Engineer: The target is a STAS domain-containing protein from Arthrobacter: MRELRSGAVPAARSKLKVMVRLDVDMAAAHIRIRGTVTERNLGAVYAVVRRACTFAGGMAVVLDLRQAVVGAVPMADLHSARRTGQLPPATGPASVPCRLEVLEPAAA

The starting design is a 63-residue minibinder: GNPGFFVELGGHKVPPVIIETKKERIIIEIKSKKDKKKANKLIKEKIKEARKKKEPITLILYI

Folding the sequences together gives this model.
């Protein structure tokens, strides 16, 4: 019989530390994430990426997850966004075009 | 509540928003929804200024 966790793990400490660097001399905005990316906070990650894409004006957005822990489902979702060049919508039906690059968490 | 620009409404107080430009480092303490709105407005203004001056800008925040 597999042991199940019986206690709630506090979600309050799952906030992500986000560094956004915009270098107008370069063609990219850089977003570095530290913390654990889960299905529950992935929407917040996309919100930051959408905002960066908005004022990047056609620049690429580099999502740097090399210092993050990323769940399998969020990782697959992000790769779908990278592959399609479309970010999930915030409200309403329209997706947001974005040239997204993803730097994956480092292997051990 | 209304969606913010970079600082989301809700969540716990405390982690400051840091805006670093070539010439200044601004630290915004977040203790209320009003502070989050002020931080988002200031972020937008500083990004516009940095782009106009062709200078880099770094934002550090928690989501």
């Amino acid at each position: 019989m597999r042991e199940l966790r019986s206690g709630a793990v506090p979600a309050a400490r799952s906030k992500l530390k986000v560094m956004v660097r915009l270098d107008v001399d370069m063609a990219a905005a850089h977003i570095r994430i530290r913390g654990t990316v889960t299905e529950r906070n992935l929407g917040a990650v996309y919100a930051v990426v959408r905002r960066a894409c908005t004022f990047a004006g056609g620049m690429a957005v580099v999502l740097d997850l090399r210092q993050a822990v990323v769940g399998a489902v969020p990782m697959a979702d992000l790769h779908s966004a990278r592959r399609t060049g479309q970010l999930p919508p915030a409200t309403g039906p329209a997706s947001v075009p974005c040239r997204l690059e993803v730097l994956e968490p480092a292997a051990a | 509540g209304n969606p913010g620009f970079f600082v989301e409404l809700g969540g716990h107080k405390v982690p400051p928003v840091i805006i670093e430009t070539k010439k200044e480092r601004i630290i915004i303490e977040i203790k209320s929804k009003k502070d989050k709105k002020k931080a988002n407005k200031l972020i937008k203004e500083k990004i516009k200024e940095a782009r106009k001056k062709k200078e880099p800008i770094t934002l550090i925040l928690y989501i």

Where does it sit?

Analyst: All structures and binding outcomes here are computed, not measured. The binder's third strand pairs with a target strand: binder I57, L59, F61's predecessor L61, and I63 make backbone hydrogen bonds to target L22, V20, V18 and L16, respectively. Alongside, binder F5 and F6 lean on a target helix at V48, R51 and F55.

Engineer: Each trial builds on the parent, the best design so far. What does K54P do, in the loop before the third strand?

Analyst: Predicted binding is far weaker. The lysine's contact with target V24 disappears, the binder shifts, and its I57 and L59 lose their packing on target L22 and V20. Proline may restrict the turn into the strand.

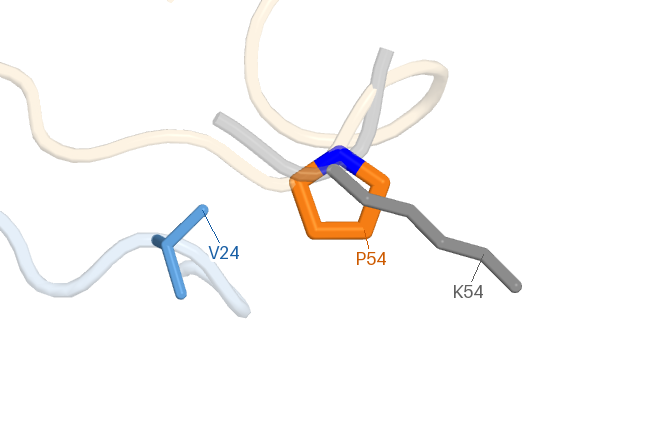
K54P near target V24, with the old binder overlaid on the new pose, the old side chain gray, the new one orange and target residues blue. Throughout, dashed lines are the polar contacts of just the one model drawn; the text counts only contacts that most of the models share.

Engineer: And L61F, in the third strand?

Analyst: It outperforms in silico and becomes the parent. Leucine touches only target V18, whereas phenylalanine keeps the backbone bond and also reaches V20 and V48. The ring probably fills the hydrophobic space between the target's strand and helix better. The pose adjusts, bringing binder I60 against target M19.

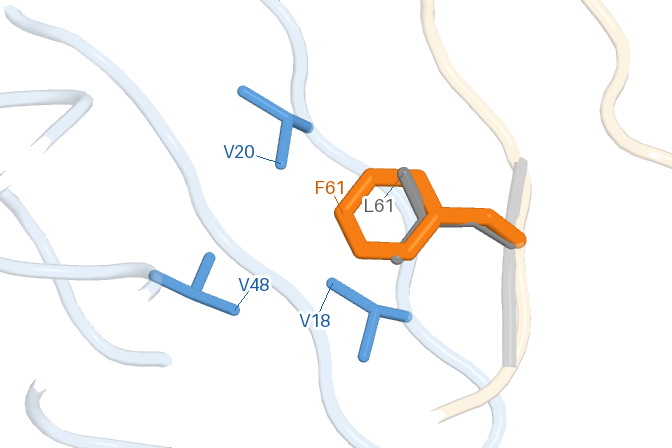
L61F with target V18, V20 and V48.

Engineer: What about Y62R, next door?

Analyst: Predicted binding weakens. Tyrosine lies against target K17. Arginine keeps that contact and adds target L16, but puts a positive charge beside the lysine, which probably repels it.

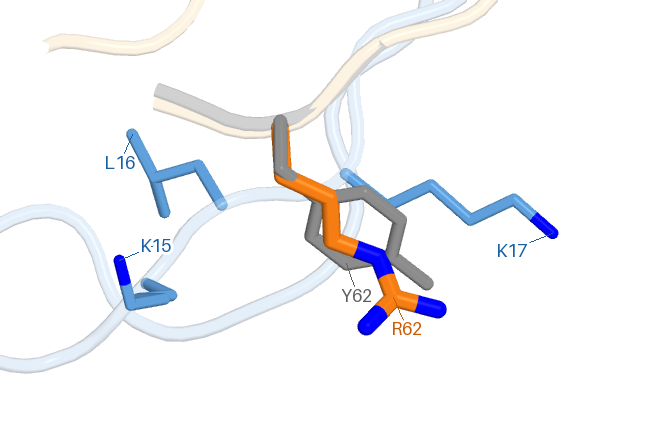
Y62R with target K15, L16 and K17.

Engineer: How does N40M fare, in the second helix?

Analyst: It underperforms in silico. Asparagine has no stable contact and methionine only grazes target R51, so the contacts leave the loss unexplained.

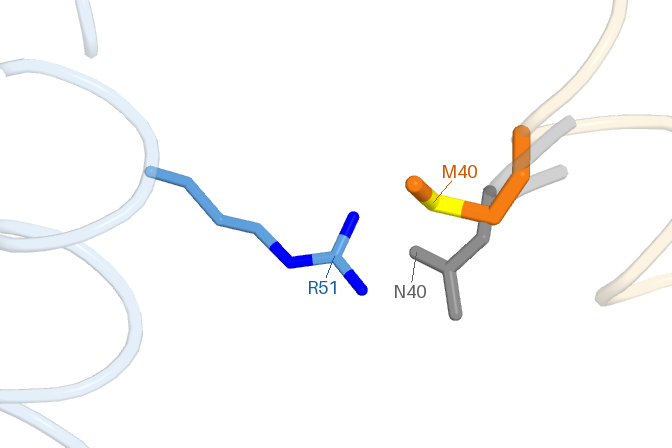
N40M with target R51.

Engineer: Suppose K36R and K44D in that helix come with Y62F?

Analyst: Predicted binding is about the same, so the parent stays. Binder position 36 remains off the interface. D44 keeps the lysine's contact with target F55 and adds a salt bridge to target R51, without net benefit for the set. F62 still rests on target K17, suggesting the tyrosine hydroxyl is dispensable.

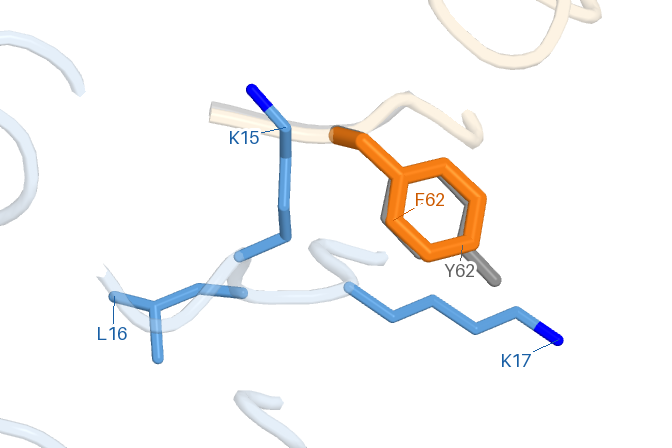
Y62F with target K15, L16 and K17.

Engineer: And H12F, in the loop after the first helix?

Analyst: It ties with the parent in silico and is not kept. Neither ring settles against the target.

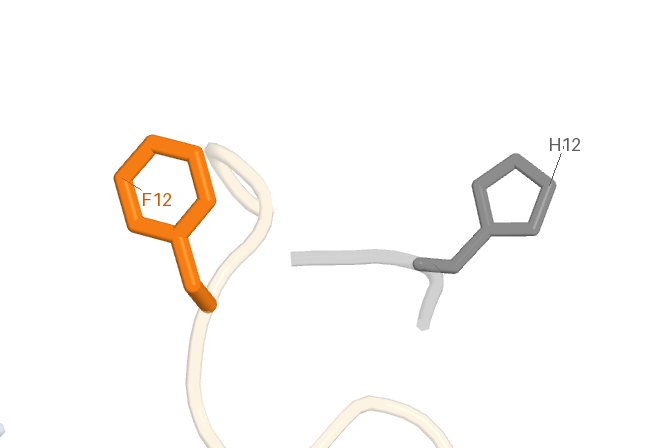
H12F, with the old binder overlaid on the new pose and no target residue close enough to draw.

Engineer: What of R51H in the second helix, with T58F and F61M in the third strand?

Analyst: Predicted binding is much weaker. Binder position 51 stays marginal, and position 58 trades target M19 for R21. M61 holds target V18 but gives up V20 and V48. Losing the ring is a plausible cause, though this trial does not isolate it.

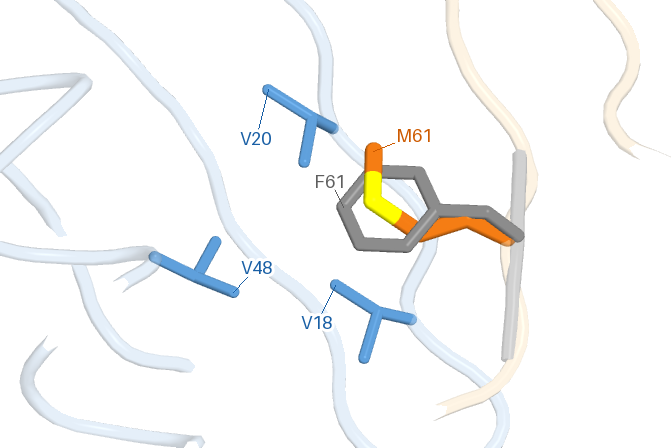
F61M with target V18, V20 and V48.

Engineer: And E55R, in the loop before that strand?

Analyst: Predicted binding holds level, and the parent stands. Glutamate brushes target L22, and arginine brushes L22 and V24, apparently too lightly for the charge reversal to matter.

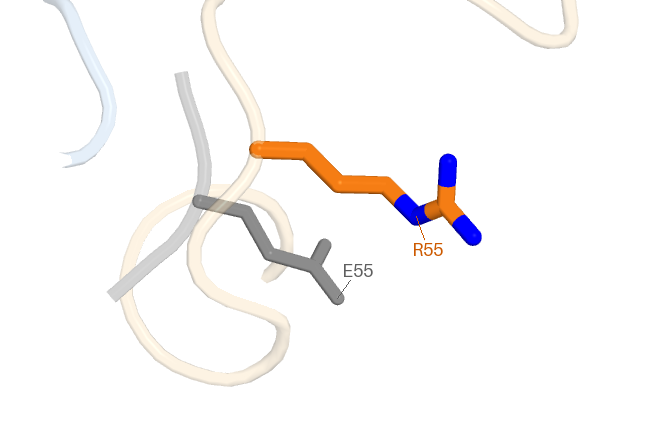
E55R, with no target residue close enough to draw.

Engineer: How about L59G, I60R and I63V, all in the third strand?

Analyst: They underperform by a wide margin in silico, leaving no reliable pose. In the parent, L59 covers target V20, I60 meets M19, and I63 nestles among target L16, V18, A44 and V48. The substitutions remove hydrophobic surface, and glycine may also loosen the strand.

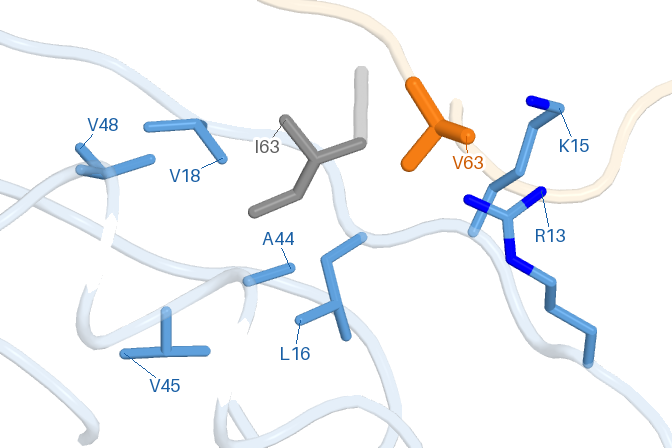
I63V overlaid on the parent's pose, with target residues including L16, V18, A44 and V48.

Engineer: What about R51K, P56H and I57P, from the second helix into the strand?

Analyst: Predicted binding is far weaker, and the binder cannot be placed with confidence. The parent's R51 and P56 make only glancing contacts, but its I57 both packs and hydrogen-bonds with target L22. Proline lacks a backbone NH, so broken strand pairing is a likely contributor.

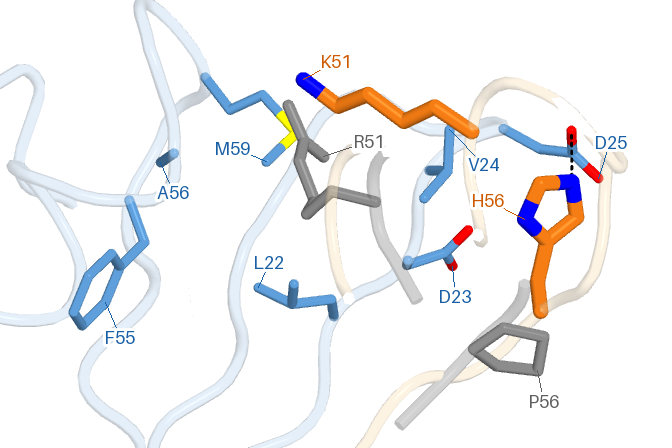
P56H and R51K with target residues including L22, D23, V24 and F55.

Engineer: And L59V alone?

Analyst: It underperforms heavily in silico, again with an uncertain pose. Leucine bonds to target V20 through its backbone and touches it with its side chain. Valine usually suits strands, so its shorter reach or different branching may be the problem.

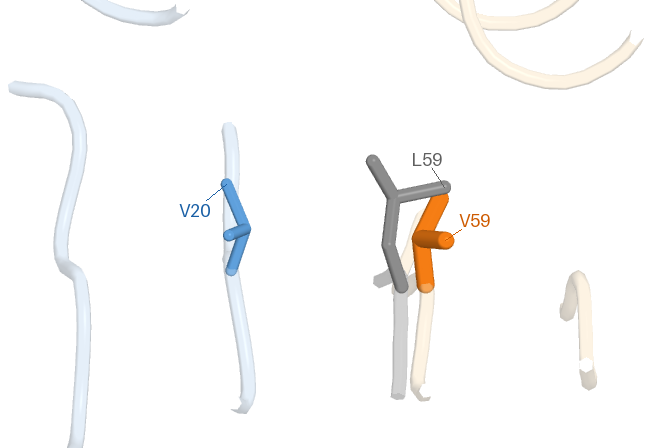
L59V overlaid on the parent's pose, with target V20.

Engineer: What happens with F5W in the first helix, H12F after it and P15D in the first strand?

Analyst: Predicted binding is stronger, and this becomes the parent. None of these positions has a steady contact in the previous parent. Now W5 lies across target V48, R51 and F55, and F12 meets target N41, G43 and A44, while D15 stays free. Binder E8 gains a salt bridge to target R50, and binder L9 covers target A44 and A47. Some strand packing on target V18, M19 and V20 is lost.

Broader coverage of the target helix seems to outweigh that loss. H12F alone makes no difference, so any benefit from it appears to depend on its companions.

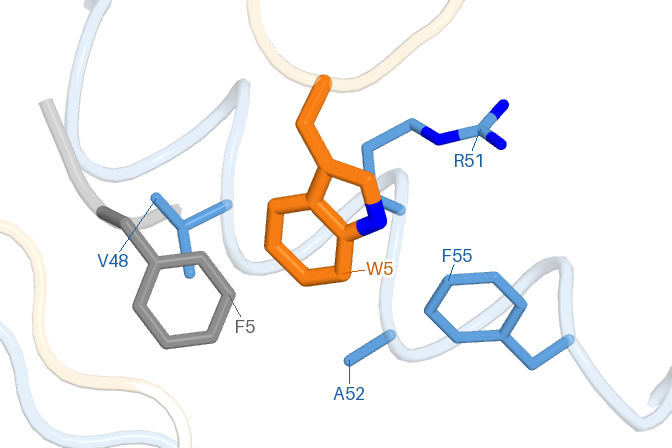
F5W with target V48, R51, A52 and F55, the old binder overlaid on the new pose.

Engineer: Then E8Q in the first helix, with R51Y and K54R?

Analyst: The result is even in silico, and none is kept. Q8 replaces the salt bridge to target R50 with a hydrogen bond. Y51 touches target M26 as the arginine does, and R54 gives up a salt bridge to target D25. Binder L9 gains target V48. Neither bridge looks essential in this combination.

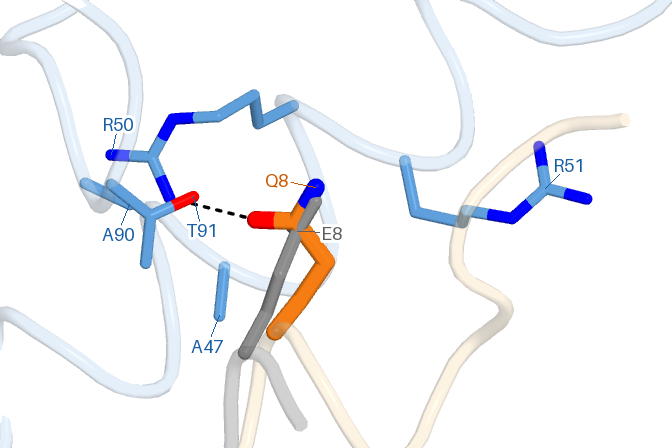
E8Q with target residues including A47, R50 and R51.

Engineer: And I57M, Y62F and I63A, along the third strand?

Analyst: Predicted binding is weaker. The backbone bonds persist, and M57 and F62 retain target L22 and K17, respectively. A63 loses the isoleucine's contact with target A44, making it the likeliest of the three causes.

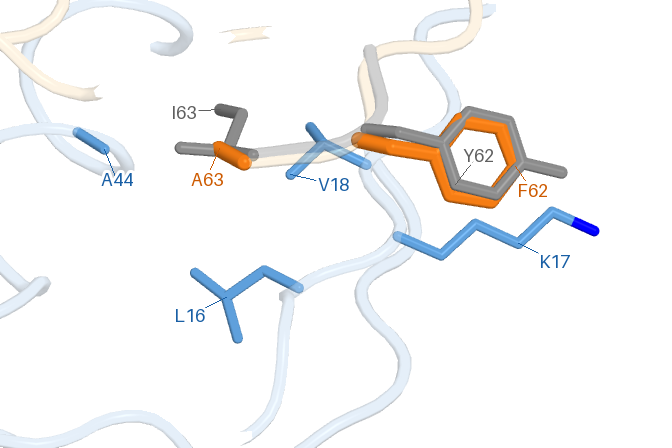
I63A and Y62F with target L16, K17, V18 and A44.

Engineer: What about N2W and P3Y in the opening loop, with I57W?

Analyst: The set underperforms in silico. Position 2 stays unengaged, and Y3 loses the backbone bond to target R51. W57 spreads over target V20, R21, L22 and F55 but loses its backbone bond to L22, and binder I47 loses L22 too. Despite new contacts elsewhere, the bulky ring may pry open this end of the pairing.

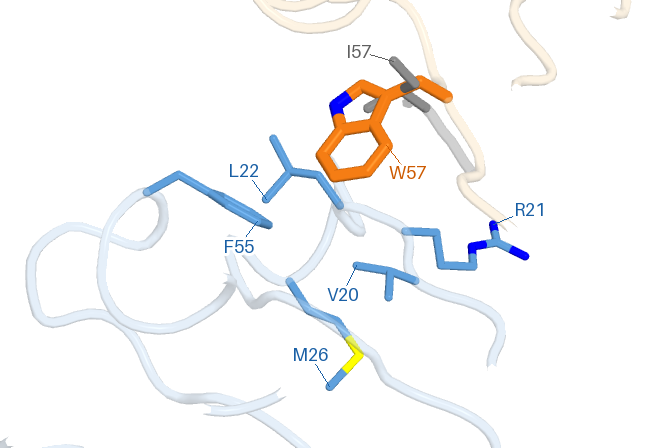
I57W with target V20, R21, L22, M26 and F55.

Engineer: And I27V, in the second strand?

Analyst: Predicted binding is essentially unchanged, so the parent stays. Neither side chain engages the target.

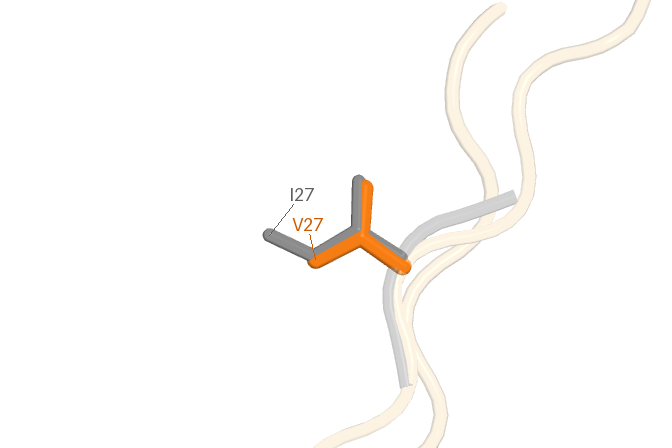
I27V, with no target residue close enough to draw.

Engineer: How do E8D, the loop substitution K22P and I60T fare?

Analyst: They roughly match the parent in silico and are not carried forward. D8 forms salt bridges to both target R50 and R51, position 22 stays off the interface, and T60 preserves the isoleucine's contacts with target K17 and M19. Binder W5 also reaches target A52, yet the additions bring no net gain.

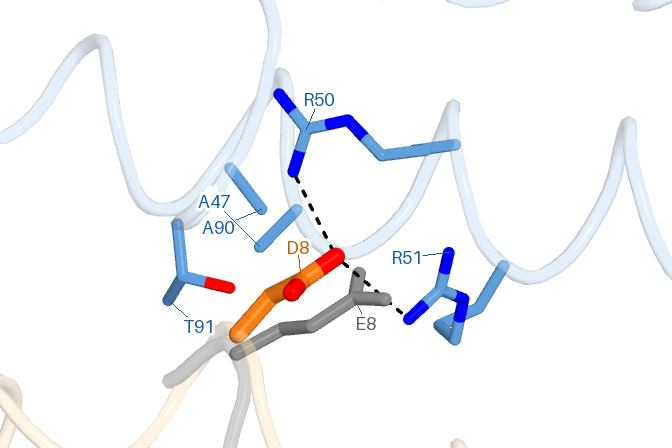
E8D with target residues including A47, R50 and R51.

Engineer: And K54F, I57L and I63Y?

Analyst: Predicted binding comes out weaker. F54 forfeits the salt bridge to target D25, and L57 keeps its backbone bond to target L22 but loses the packing. Y63 adds side-chain contacts with target L16 and V18. The loss cannot be assigned to one substitution.

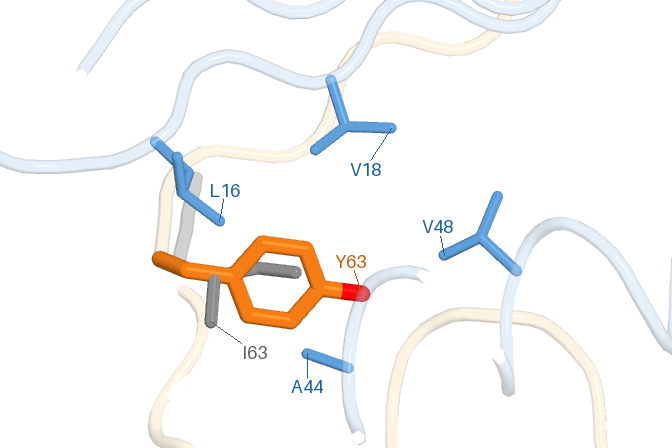
I63Y with target L16, V18, A44 and V48.

Engineer: Which design is best overall?

Analyst: The one carrying L61F, F5W, H12F and P15D. Its predicted binding is far stronger than the starting design's, and its interface is modelled with confidence: GNPGWFVELGGFKVDPVIIETKKERIIIEIKSKKDKKKANKLIKEKIKEARKKKEPITLIFYI

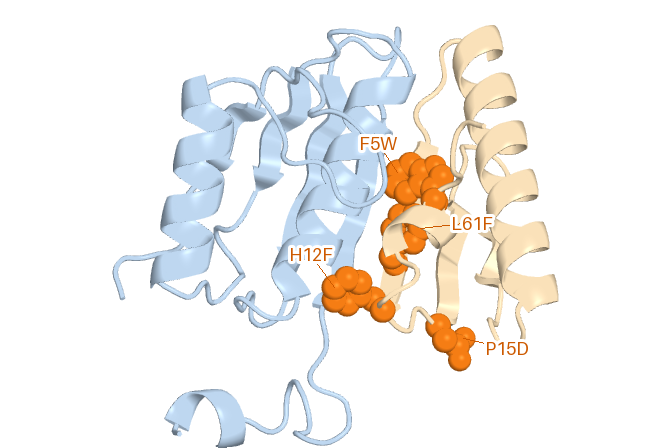
The final complex, with the target pale blue, the binder pale orange and side chains that differ from the start as orange spheres.

Engineer: So what does this target want from a binder?

Analyst: The predictions favor a strand paired with target L16 through L22, with well-fitted hydrophobic side chains on the binder: isoleucine at 57 and 63, leucine at 59 and phenylalanine at 61. An uncharged aromatic at binder 62 suits target K17. They also favor covering the target helix with binder W5, L9 and F12 together, with an acidic or polar residue at binder 8 facing target R50.

They disfavor proline at binder 54, valine at 59 and positive charge beside target K17. Less directly, the combined trials argue against proline or tryptophan at binder 57, glycine at 59 and smaller side chains at 61 or 63. Extra salt bridges bring no predicted gain in the combinations tried, so strand pairing and hydrophobic fit come first.